Interviewer: The target is an archaeal four-helix bundle protein, or possibly one domain of it: MVVMSLVNIERGILNFGVYKELFPLVINTYKFLEENKSSINDNFIFQETISNLINILSFLSKGYNKYHSNEKSLLYSYSRDCVSTTQSNLLILSEINKDLSKDKILFFYNQFEEKIKYFNGLIKKIEENKK

The starting nanobody, numbered sequentially along its chain, is: QVQLAESGGGLVQPGGSLRLSCSASGGTDGVFAYGWYRQAPGKQRELVASILVGLFDSTNYADSVKGRFTISRDNVEKRVYLEMNNLKPEDTAVYYCNALDAKNDYWGQGTQVTVSS

Predicted complex (target, then binder):
């Protein structure tokens, strides 16, 4: 039996490089937080972080499928804002939950920091194509 | 528990190439990242390359190795690779395979890479 994976069907957002760069980071950050939920006392910040994680990908997907360049740029900026909010919330979670691994929080923080350049490049390219 | 074993180190001339391999065994289902670190004598251990586990590969590299080194993995064989090209004397170090899950850090024993004339 031949099993086709999603990566072998490169259509739509599966061709979107920035989406593909952020996908494993978002998923693994989510899994880390869920597997350490017992060490997290503040349910509000935890849930906000999960929401922002999901929205990184949601806004990328929405922007990819927009026709007009200004709508694409705006939605990609919202996704980048979700990255920044996620980074801030990770630091807050680390500070208020002493049993949560600070080293793992900083690992994810730094991974998100490295990915911000993809948003900046993407938005810059769209804005340069506006005349 | 995750167990890691490195291989592929050795002596190579400047400009040469080596391919490091890391076999991963045990409870790897929860691993979200693999990495290669290196430590030269008298220096702190530094990240060389990392790869996030997922539907898509997402990799990061130290600036000193970008364009020369490539991290990859084979999920079927449970192996992580570091392809090292255009090696320089400053790449001389013990190279360690690393794996991260939500609770733990796992390390191999290390493999020596020596770049010398």
């Amino acid at each position: 039996m031949v099993v086709m994976s999603l990566v072998n069907i490169e259509r739509g957002i599966l061709n979107f490089g920035v989406y593909k760069e952020l996908f494993p980071l978002v998923i693994n950050t989510y899994k880390f937080l869920e597997e350490n939920k017992s060490s997290i006392n503040d349910n509000f910040i935890f849930q906000e972080t999960i929401s922002n994680l999901i929205n990184i990908l949601s806004f990328l997907s929405k922007g990819y499928n927009k026709y007009h360049s200004n709508e694409k740029s705006l939605l990609y900026s919202y996704s980048r804002d979700c990255v920044s909010t996620t980074q801030s919330n990770l630091l807050i979670l680390s500070e208020i939950n002493k049993d949560l691994s600070k080293d793992k929080i900083l690992f994810f923080y730094n991974q998100f920091e490295e990915k911000i350049k993809y948003f900046n490049g993407l938005i810059k390219k769209i804005e340069e194509n506006k005349k | 528990q995750v167990q890691l074993a490195e291989s592929g180190g050795g002596l190579v001339q400047p400009g040469g190439s080596l391919r490091l391999s890391c076999s991963a065994s045990g409870g790897t289902d929860g691993v979200f990242a693999y990495g290669w670190y290196r430590q030269a004598p008298g220096k702190q251990r530094e990240l060389v390359a990392s790869i996030l586990v997922g539907l898509f590969d997402s990799t990061n590299y130290a600036d000193s190795v970008k364009g020369r080194f490539t991290i990859s993995r084979d999920n079927v064989e449970k192996r992580v690779y570091l392809e090292m090209n255009n090696l320089k004397p400053e790449d001389t170090a013990v190279y360690y395979c690393n794996a991260l899950d939500a609770k733990n850090d796992y390390w191999g024993q290390g493999t020596q890479v020596t770049v010398s004339s």

Designer: Every structure and binding outcome here comes from computation rather than experiment.

Interviewer: The binder's Ser58, in CDR2, hydrogen-bonds to the target's Glu21 and Lys115. I'm worried Ser58→Asp might wreck binding. Should I be?

Designer: Yes, binding is predicted to worsen, and the model cannot place this variant reliably. Aspartate cannot donate hydrogen bonds as serine does, and its negative charge probably repels Glu21.

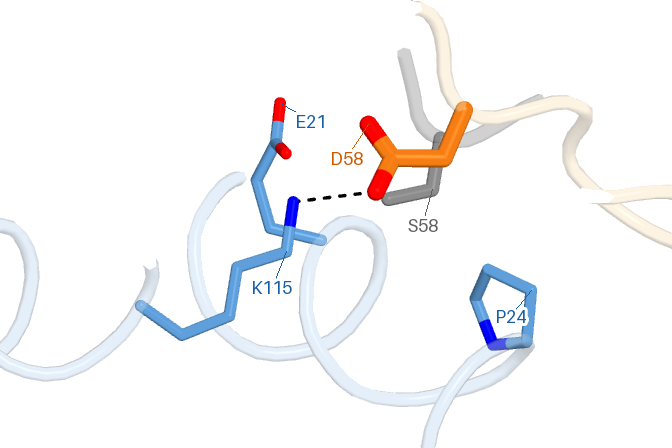
Ser58→Asp beside the target's Glu21, Pro24 and Lys115, with the old side chain gray, the new one orange and target residues blue. Throughout, dashed lines are the polar contacts of just the one model drawn; the description keeps to bonds found in a majority of the models.

Interviewer: Gly54 in CDR2 grazes the target's Pro24, and Leu100 in CDR3 rests on its Lys104 and Phe107. Does Gly54→Ala + Leu100→Ile raise, lower or preserve binding?

Designer: It raises predicted binding and becomes the working design. Ala54 packs against Pro24, while Ile100 keeps only Phe107. The binder's Phe32 also loses Phe107, and its Asp101 loses a backbone bond to Lys104. Alanine's methyl may fill a gap, but neither substitution can be credited separately.

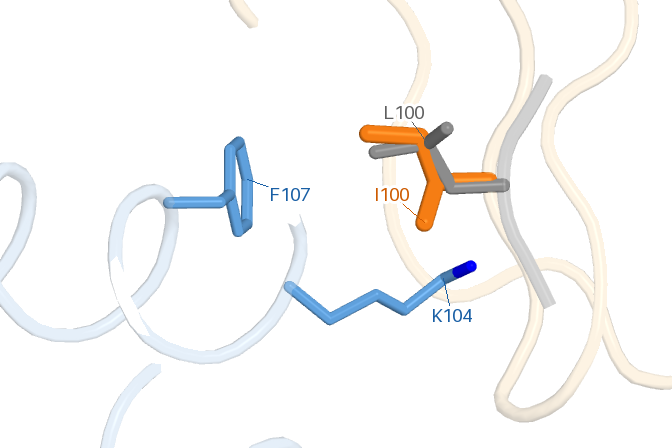
Leu100→Ile with the target's Lys104 and Phe107.

Interviewer: Asp105 in CDR3 forms a salt bridge with the target's Lys104 and lies near its Asp103. What is the net effect of Asp105→Ser?

Designer: A predicted gain, so we keep it. Serine only brushes Lys104. Relieving the repulsion from Asp103 plausibly outweighs losing the salt bridge.

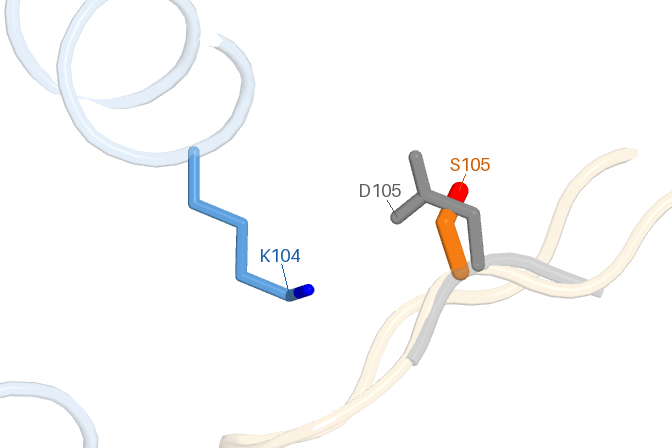
Asp105→Ser with the target's Lys104.

Interviewer: Phe56 in CDR2 lies against the target's Val7, Leu14, Lys20 and Phe23. The binder's Ser58 bonds to Glu21 and Lys115 and touches Pro24. Should Phe56→Asp + Ser58→Gly worry me?

Designer: Yes, predicted binding falls sharply, with no dependable bound structure. Putting a charge on a largely hydrophobic patch is probably costly, and glycine lacks serine's hydroxyl. Either could contribute.

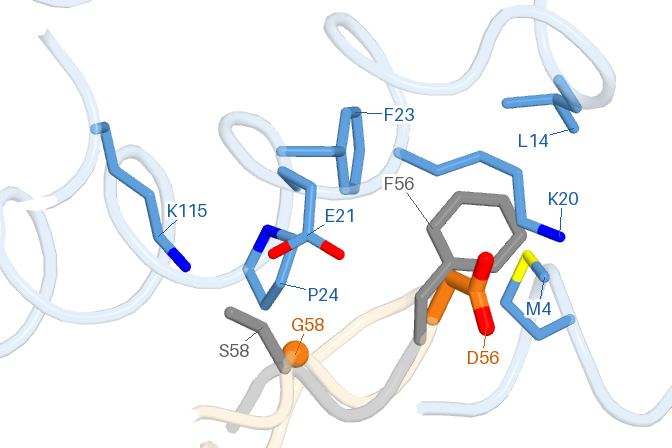
Phe56→Asp + Ser58→Gly with target residues including Leu14, Lys20, Glu21, Phe23 and Lys115.

Interviewer: The binder's Phe32, in CDR1, packs against the target's Asn28, Phe32 and Phe108, and its backbone bonds to Asn28. Does Phe32→Tyr raise, lower or preserve binding?

Designer: It lowers it in the model. Tyrosine keeps those contacts and CDR3 gains some with the target's Lys104, though the binder's Asn60 loses Glu114. The contacts don't clearly explain the decline.

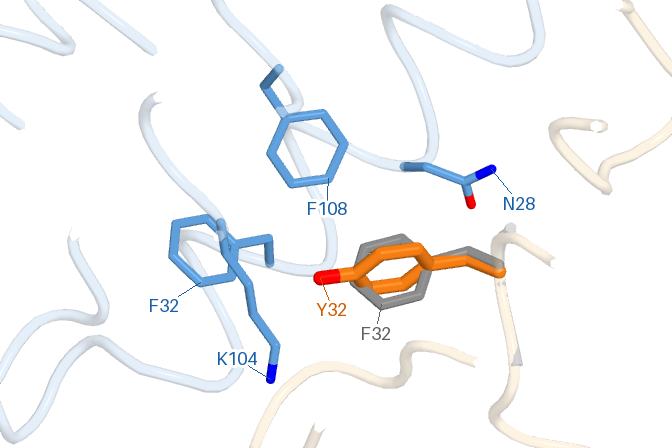
Phe32→Tyr with the target's Asn28, Phe32, Lys104 and Phe108.

Interviewer: The binder's Phe56 covers that hydrophobic patch, while its Thr59 skims the target's Glu21 and Lys115. What is the net effect of Phe56→Val + Thr59→Ser?

Designer: An expected loss. Val56 retains Leu14, Lys20 and Phe23 but misses Val7. Ser59 stays peripheral, and the binder's Lys103 gains a hydrogen bond to Asn36. Losing the ring is a plausible cause, though this pair doesn't isolate it.

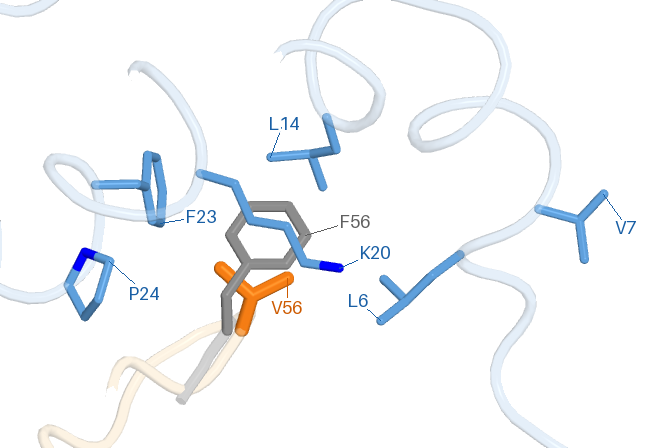
Phe56→Val with target residues including Val7, Leu14, Lys20 and Phe23.

Interviewer: In CDR2, Val53 makes a backbone bond to the target's Asn28, and Leu55 touches its Leu6 and Phe23. Could Val53→Ile + Leu55→Pro damage binding?

Designer: Yes, it is predicted to weaken. Ile53 has no lasting contact, and Pro55 sits on Phe23 and Pro24. The binder's Ala54 leaves Pro24 and bonds to Asn28, while its Phe32 and Ser58 lose bonds to Asn28 and Lys115, respectively. That suggests a shifted loop, perhaps because proline restricts the backbone.

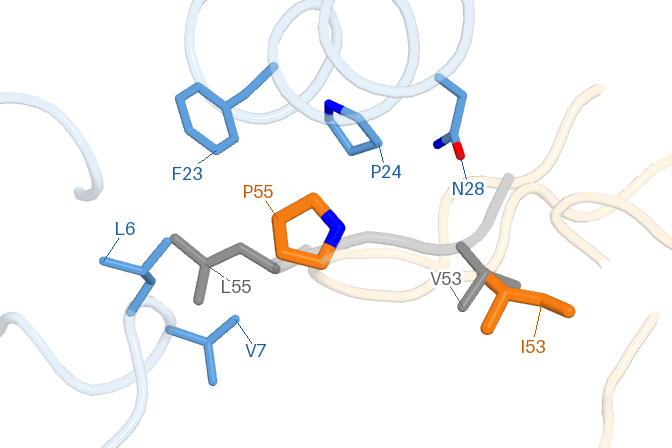
Val53→Ile + Leu55→Pro with the target's Leu6, Val7, Phe23, Pro24 and Asn28.

Interviewer: The binder's Phe32 meets the target's Asn28, Phe32 and Phe108, and its Ser105 scarcely reaches Lys104. Which way does Phe32→Val + Ser105→Thr move binding?

Designer: Down, by prediction. Val32 holds Asn28 but loses both aromatic partners, while Thr105 gains a hydrogen bond to Lys104. Either branched side chain might fit its loop poorly, and their effects can't be separated.

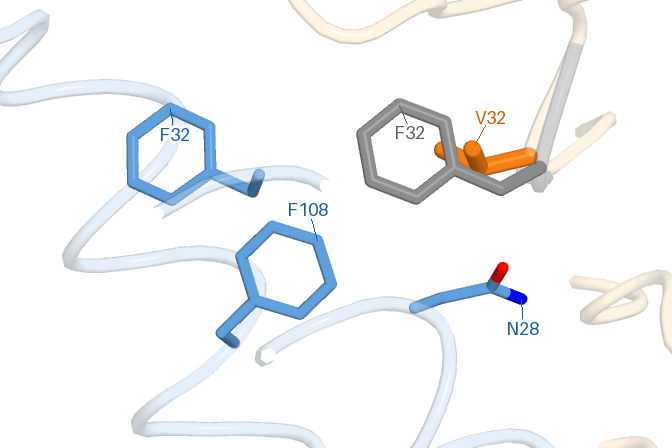
Phe32→Val with the target's Asn28, Phe32 and Phe108.

Interviewer: What is the net effect of Phe56→Leu alone, where the binder's ring touches the target's Val7, Leu14, Lys20 and Phe23?

Designer: A large predicted loss, with no reliable placement of the binder. Hydrophobicity alone seems insufficient, so the flat ring probably matters. The contacts don't explain why leucine fares worse than the valine variant.

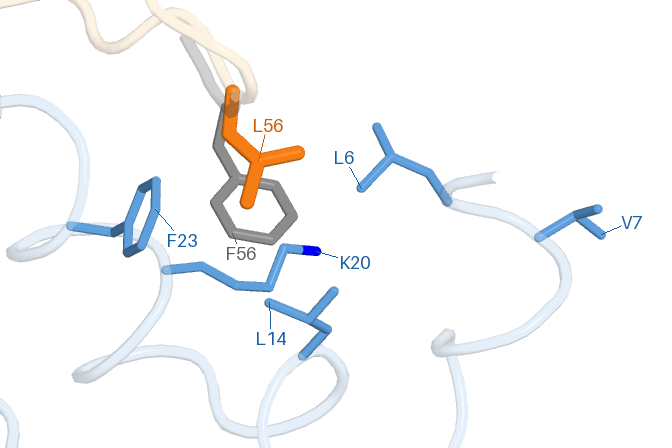
Phe56→Leu with the target's Leu6, Val7, Leu14, Lys20 and Phe23.

Interviewer: The binder's Ile100 leans on the target's Phe107. Should I fear Ile100→Met?

Designer: No, it is predicted to enhance binding, and it joins the working design. Met100 touches the same residue, while the binder's Ser58 loses a hydrogen bond to Glu21. Flexible methionine may fit the ring better, though the contacts don't show why it helps.

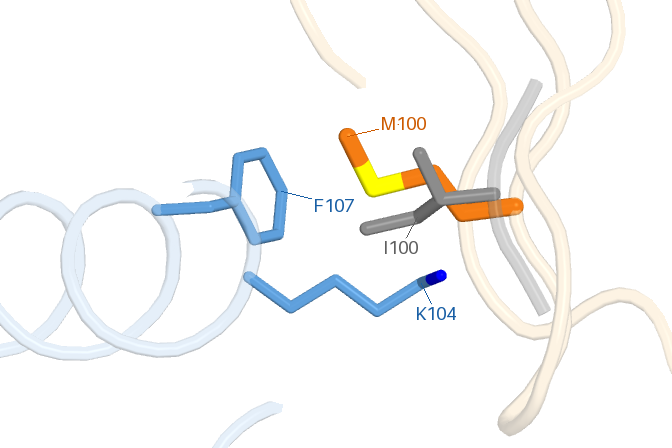
Ile100→Met with the target's Lys104 and Phe107.

Interviewer: The binder's Leu55 now contacts the target's Leu6, Val7 and Phe23. Does Leu55→Ile raise, lower or preserve binding?

Designer: It roughly preserves predicted binding, so leucine stays. Isoleucine loses Val7 but keeps Leu6 and Phe23, apparently enough for an equally sized hydrophobic side chain.

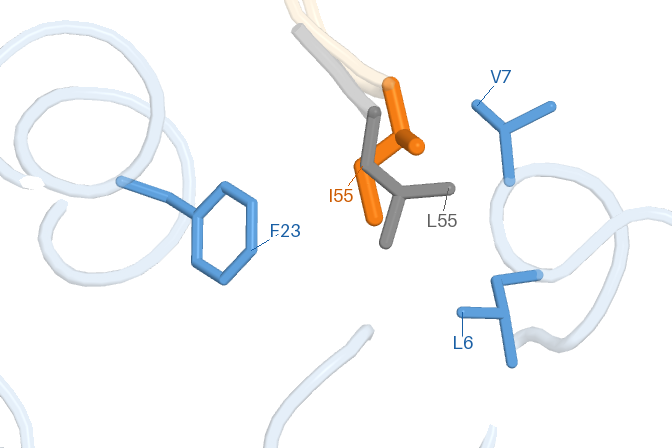
Leu55→Ile with the target's Leu6, Val7 and Phe23.

Interviewer: The binder's Phe56 still rests on the target's Val7, Leu14, Lys20 and Phe23. What is the net effect of Phe56→Tyr?

Designer: A computed loss. Tyrosine keeps Leu14 and Lys20 but loses Val7 and Phe23, while the binder's Ser58 trades packing on Glu21 for a hydrogen bond. The added hydroxyl probably displaces the ring from its nonpolar seat.

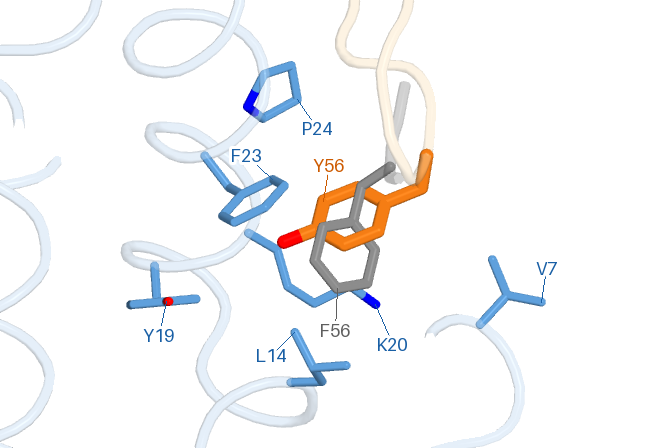
Phe56→Tyr with target residues including Val7, Leu14, Lys20 and Phe23.

Interviewer: The binder's Phe32 bonds to the target's Asn28 and packs on its Phe32 and Phe108, while the binder's Ser58 rests against Glu21. I'm worried Phe32→Gly + Ser58→Thr might wreck binding. Should I be?

Designer: No, binding is predicted to improve, and both substitutions carry forward. Gly32 keeps just the backbone bond to Asn28, and Thr58 packs on Glu21 and Pro24. Elsewhere the binder's Ala54 gains Ile27, Phe56 gains Pro24 and Asp101 bonds to Lys104, though Lys103 loses a bond to Glu35. Removing the ring may let the loops settle closer, or threonine's methyl may supply the benefit.

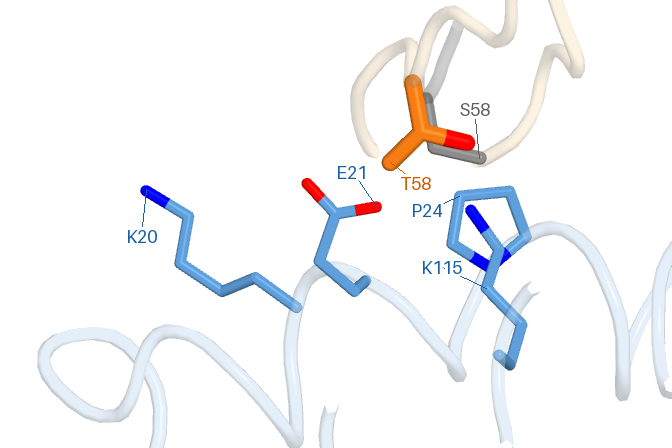
Ser58→Thr with the target's Lys20, Glu21, Pro24 and Lys115.

Interviewer: With the binder's Leu55 against the target's Leu6, Val7 and Phe23, does Leu55→Asp raise, lower or preserve binding?

Designer: It lowers predicted binding greatly. Aspartate touches Leu6 and bonds to its backbone but loses Val7 and Phe23, and the binder's Ala54 loses Ile27. A hydrogen bond probably cannot repay placing a charge among nonpolar residues.

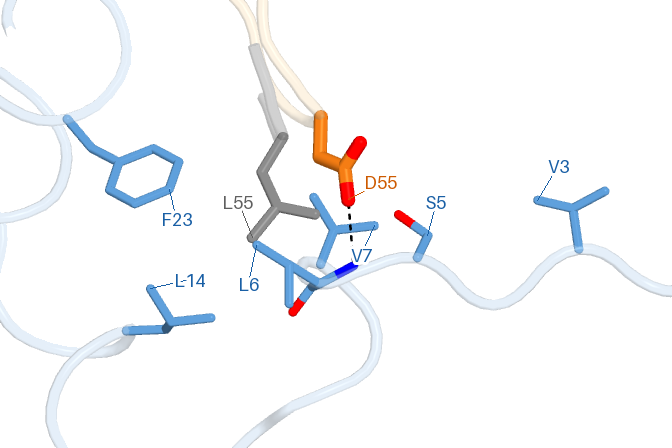
Leu55→Asp with target residues including Leu6, Val7, Leu14 and Phe23.

Interviewer: Asn104 in CDR3 makes a backbone bond to the target's Lys104. What is the net effect of Asn104→Phe?

Designer: Essentially none is predicted, so asparagine stays. The bond survives, although the binder's Ala102 loses its own to Asn36. A backbone contact can plausibly accommodate very different side chains.

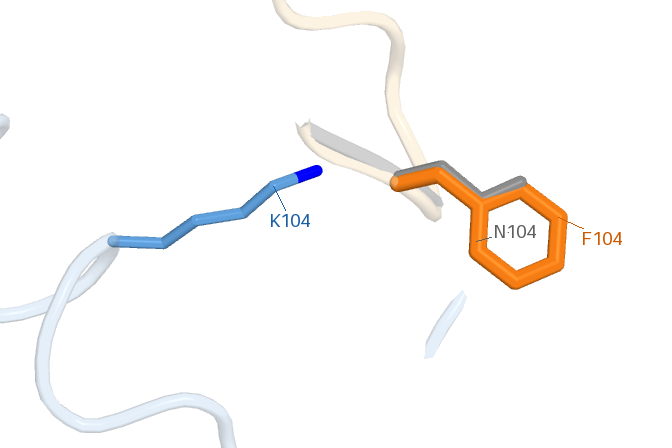
Asn104→Phe with the target's Lys104.

Interviewer: The binder's Leu55 touches the target's Leu6, Val7 and Phe23. Its Ala102, in CDR3, packs on Lys31 and Glu35, with backbone bonds to Asn36 and Lys104. Is Leu55→Met + Ala102→Gln cause for concern?

Designer: Yes, binding is expected to worsen. Met55 loses Leu6, and Gln102 keeps the packing but loses both backbone bonds. The larger glutamine may push CDR3 away, though methionine could share the blame.

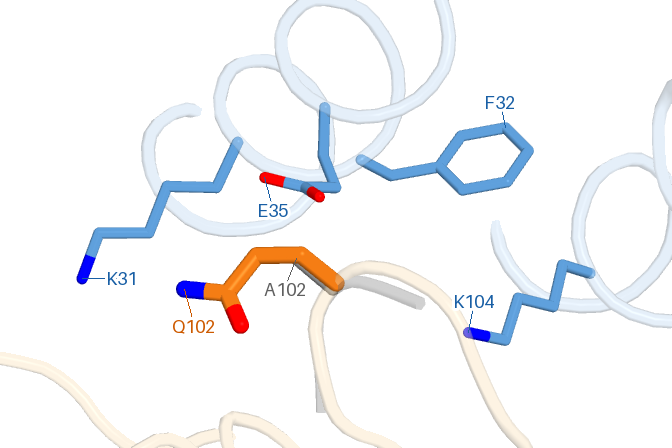
Ala102→Gln with the target's Lys31, Phe32, Glu35 and Lys104.

Interviewer: The binder's Gly32 bonds through its backbone to the target's Asn28. Ser50, in CDR2, touches the target's Phe107 and hydrogen-bonds to Gln111. Does Gly32→Ser + Ser50→Lys raise, lower or preserve binding?

Designer: It lowers it steeply in the prediction, leaving no trustworthy bound structure. A long, charged lysine may not fit where serine did, and position 32 may need glycine's flexibility. The two effects remain entangled.

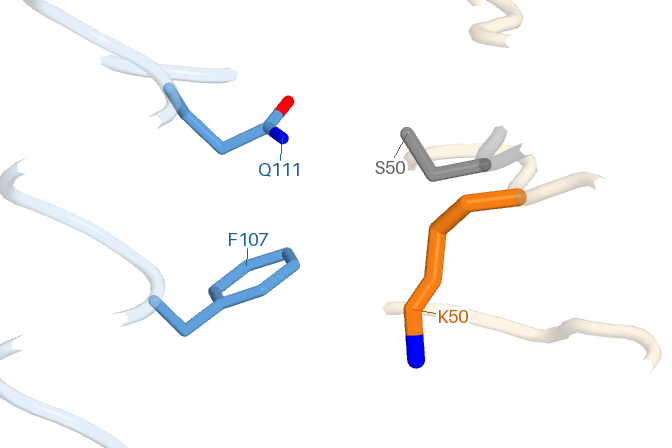
Ser50→Lys with the target's Phe107 and Gln111.

Interviewer: Which design comes out best overall?

Designer: The one carrying Phe32→Gly + Gly54→Ala + Ser58→Thr + Leu100→Met + Asp105→Ser. It is predicted to bind far better than the start, with a confidently modelled interface. Its sequence is: QVQLAESGGGLVQPGGSLRLSCSASGGTDGVGAYGWYRQAPGKQRELVASILVALFDTTNYADSVKGRFTISRDNVEKRVYLEMNNLKPEDTAVYYCNAMDAKNSYWGQGTQVTVSS

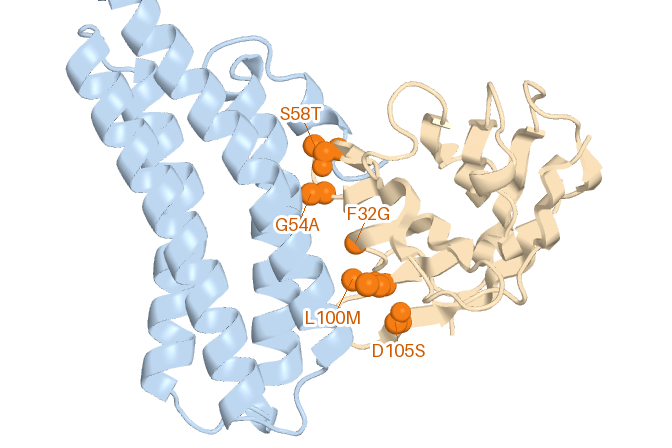
The whole final complex, with the target pale blue, the binder pale orange and side chains that differ from the start as orange spheres.

Interviewer: What does this target want from a binder?

Designer: The predictions favor nonpolar CDR2 side chains against the target's helical surface around Leu6, Val7, Phe23 and Pro24. That means phenylalanine at binder position 56, leucine or isoleucine at 55, and, in the best combination, alanine at 54 and threonine at 58. The target's Phe107 is another hub, met by the binder's Ala33, Leu47, Ser50, Leu52 and Met100, with methionine preferred over isoleucine at 100.

Backbone bonds run from the binder's Gly32 and Val53 to Asn28, and from CDR3 to Asn36 and Lys104. Small residues at binder positions 32, 50 and 102 appear compatible with this fit, though the evidence comes from paired substitutions. The predictions favor neutral serine over aspartate at 105, and disfavor aspartate at 55 or 58, tyrosine at 32, and every tested replacement of Phe56.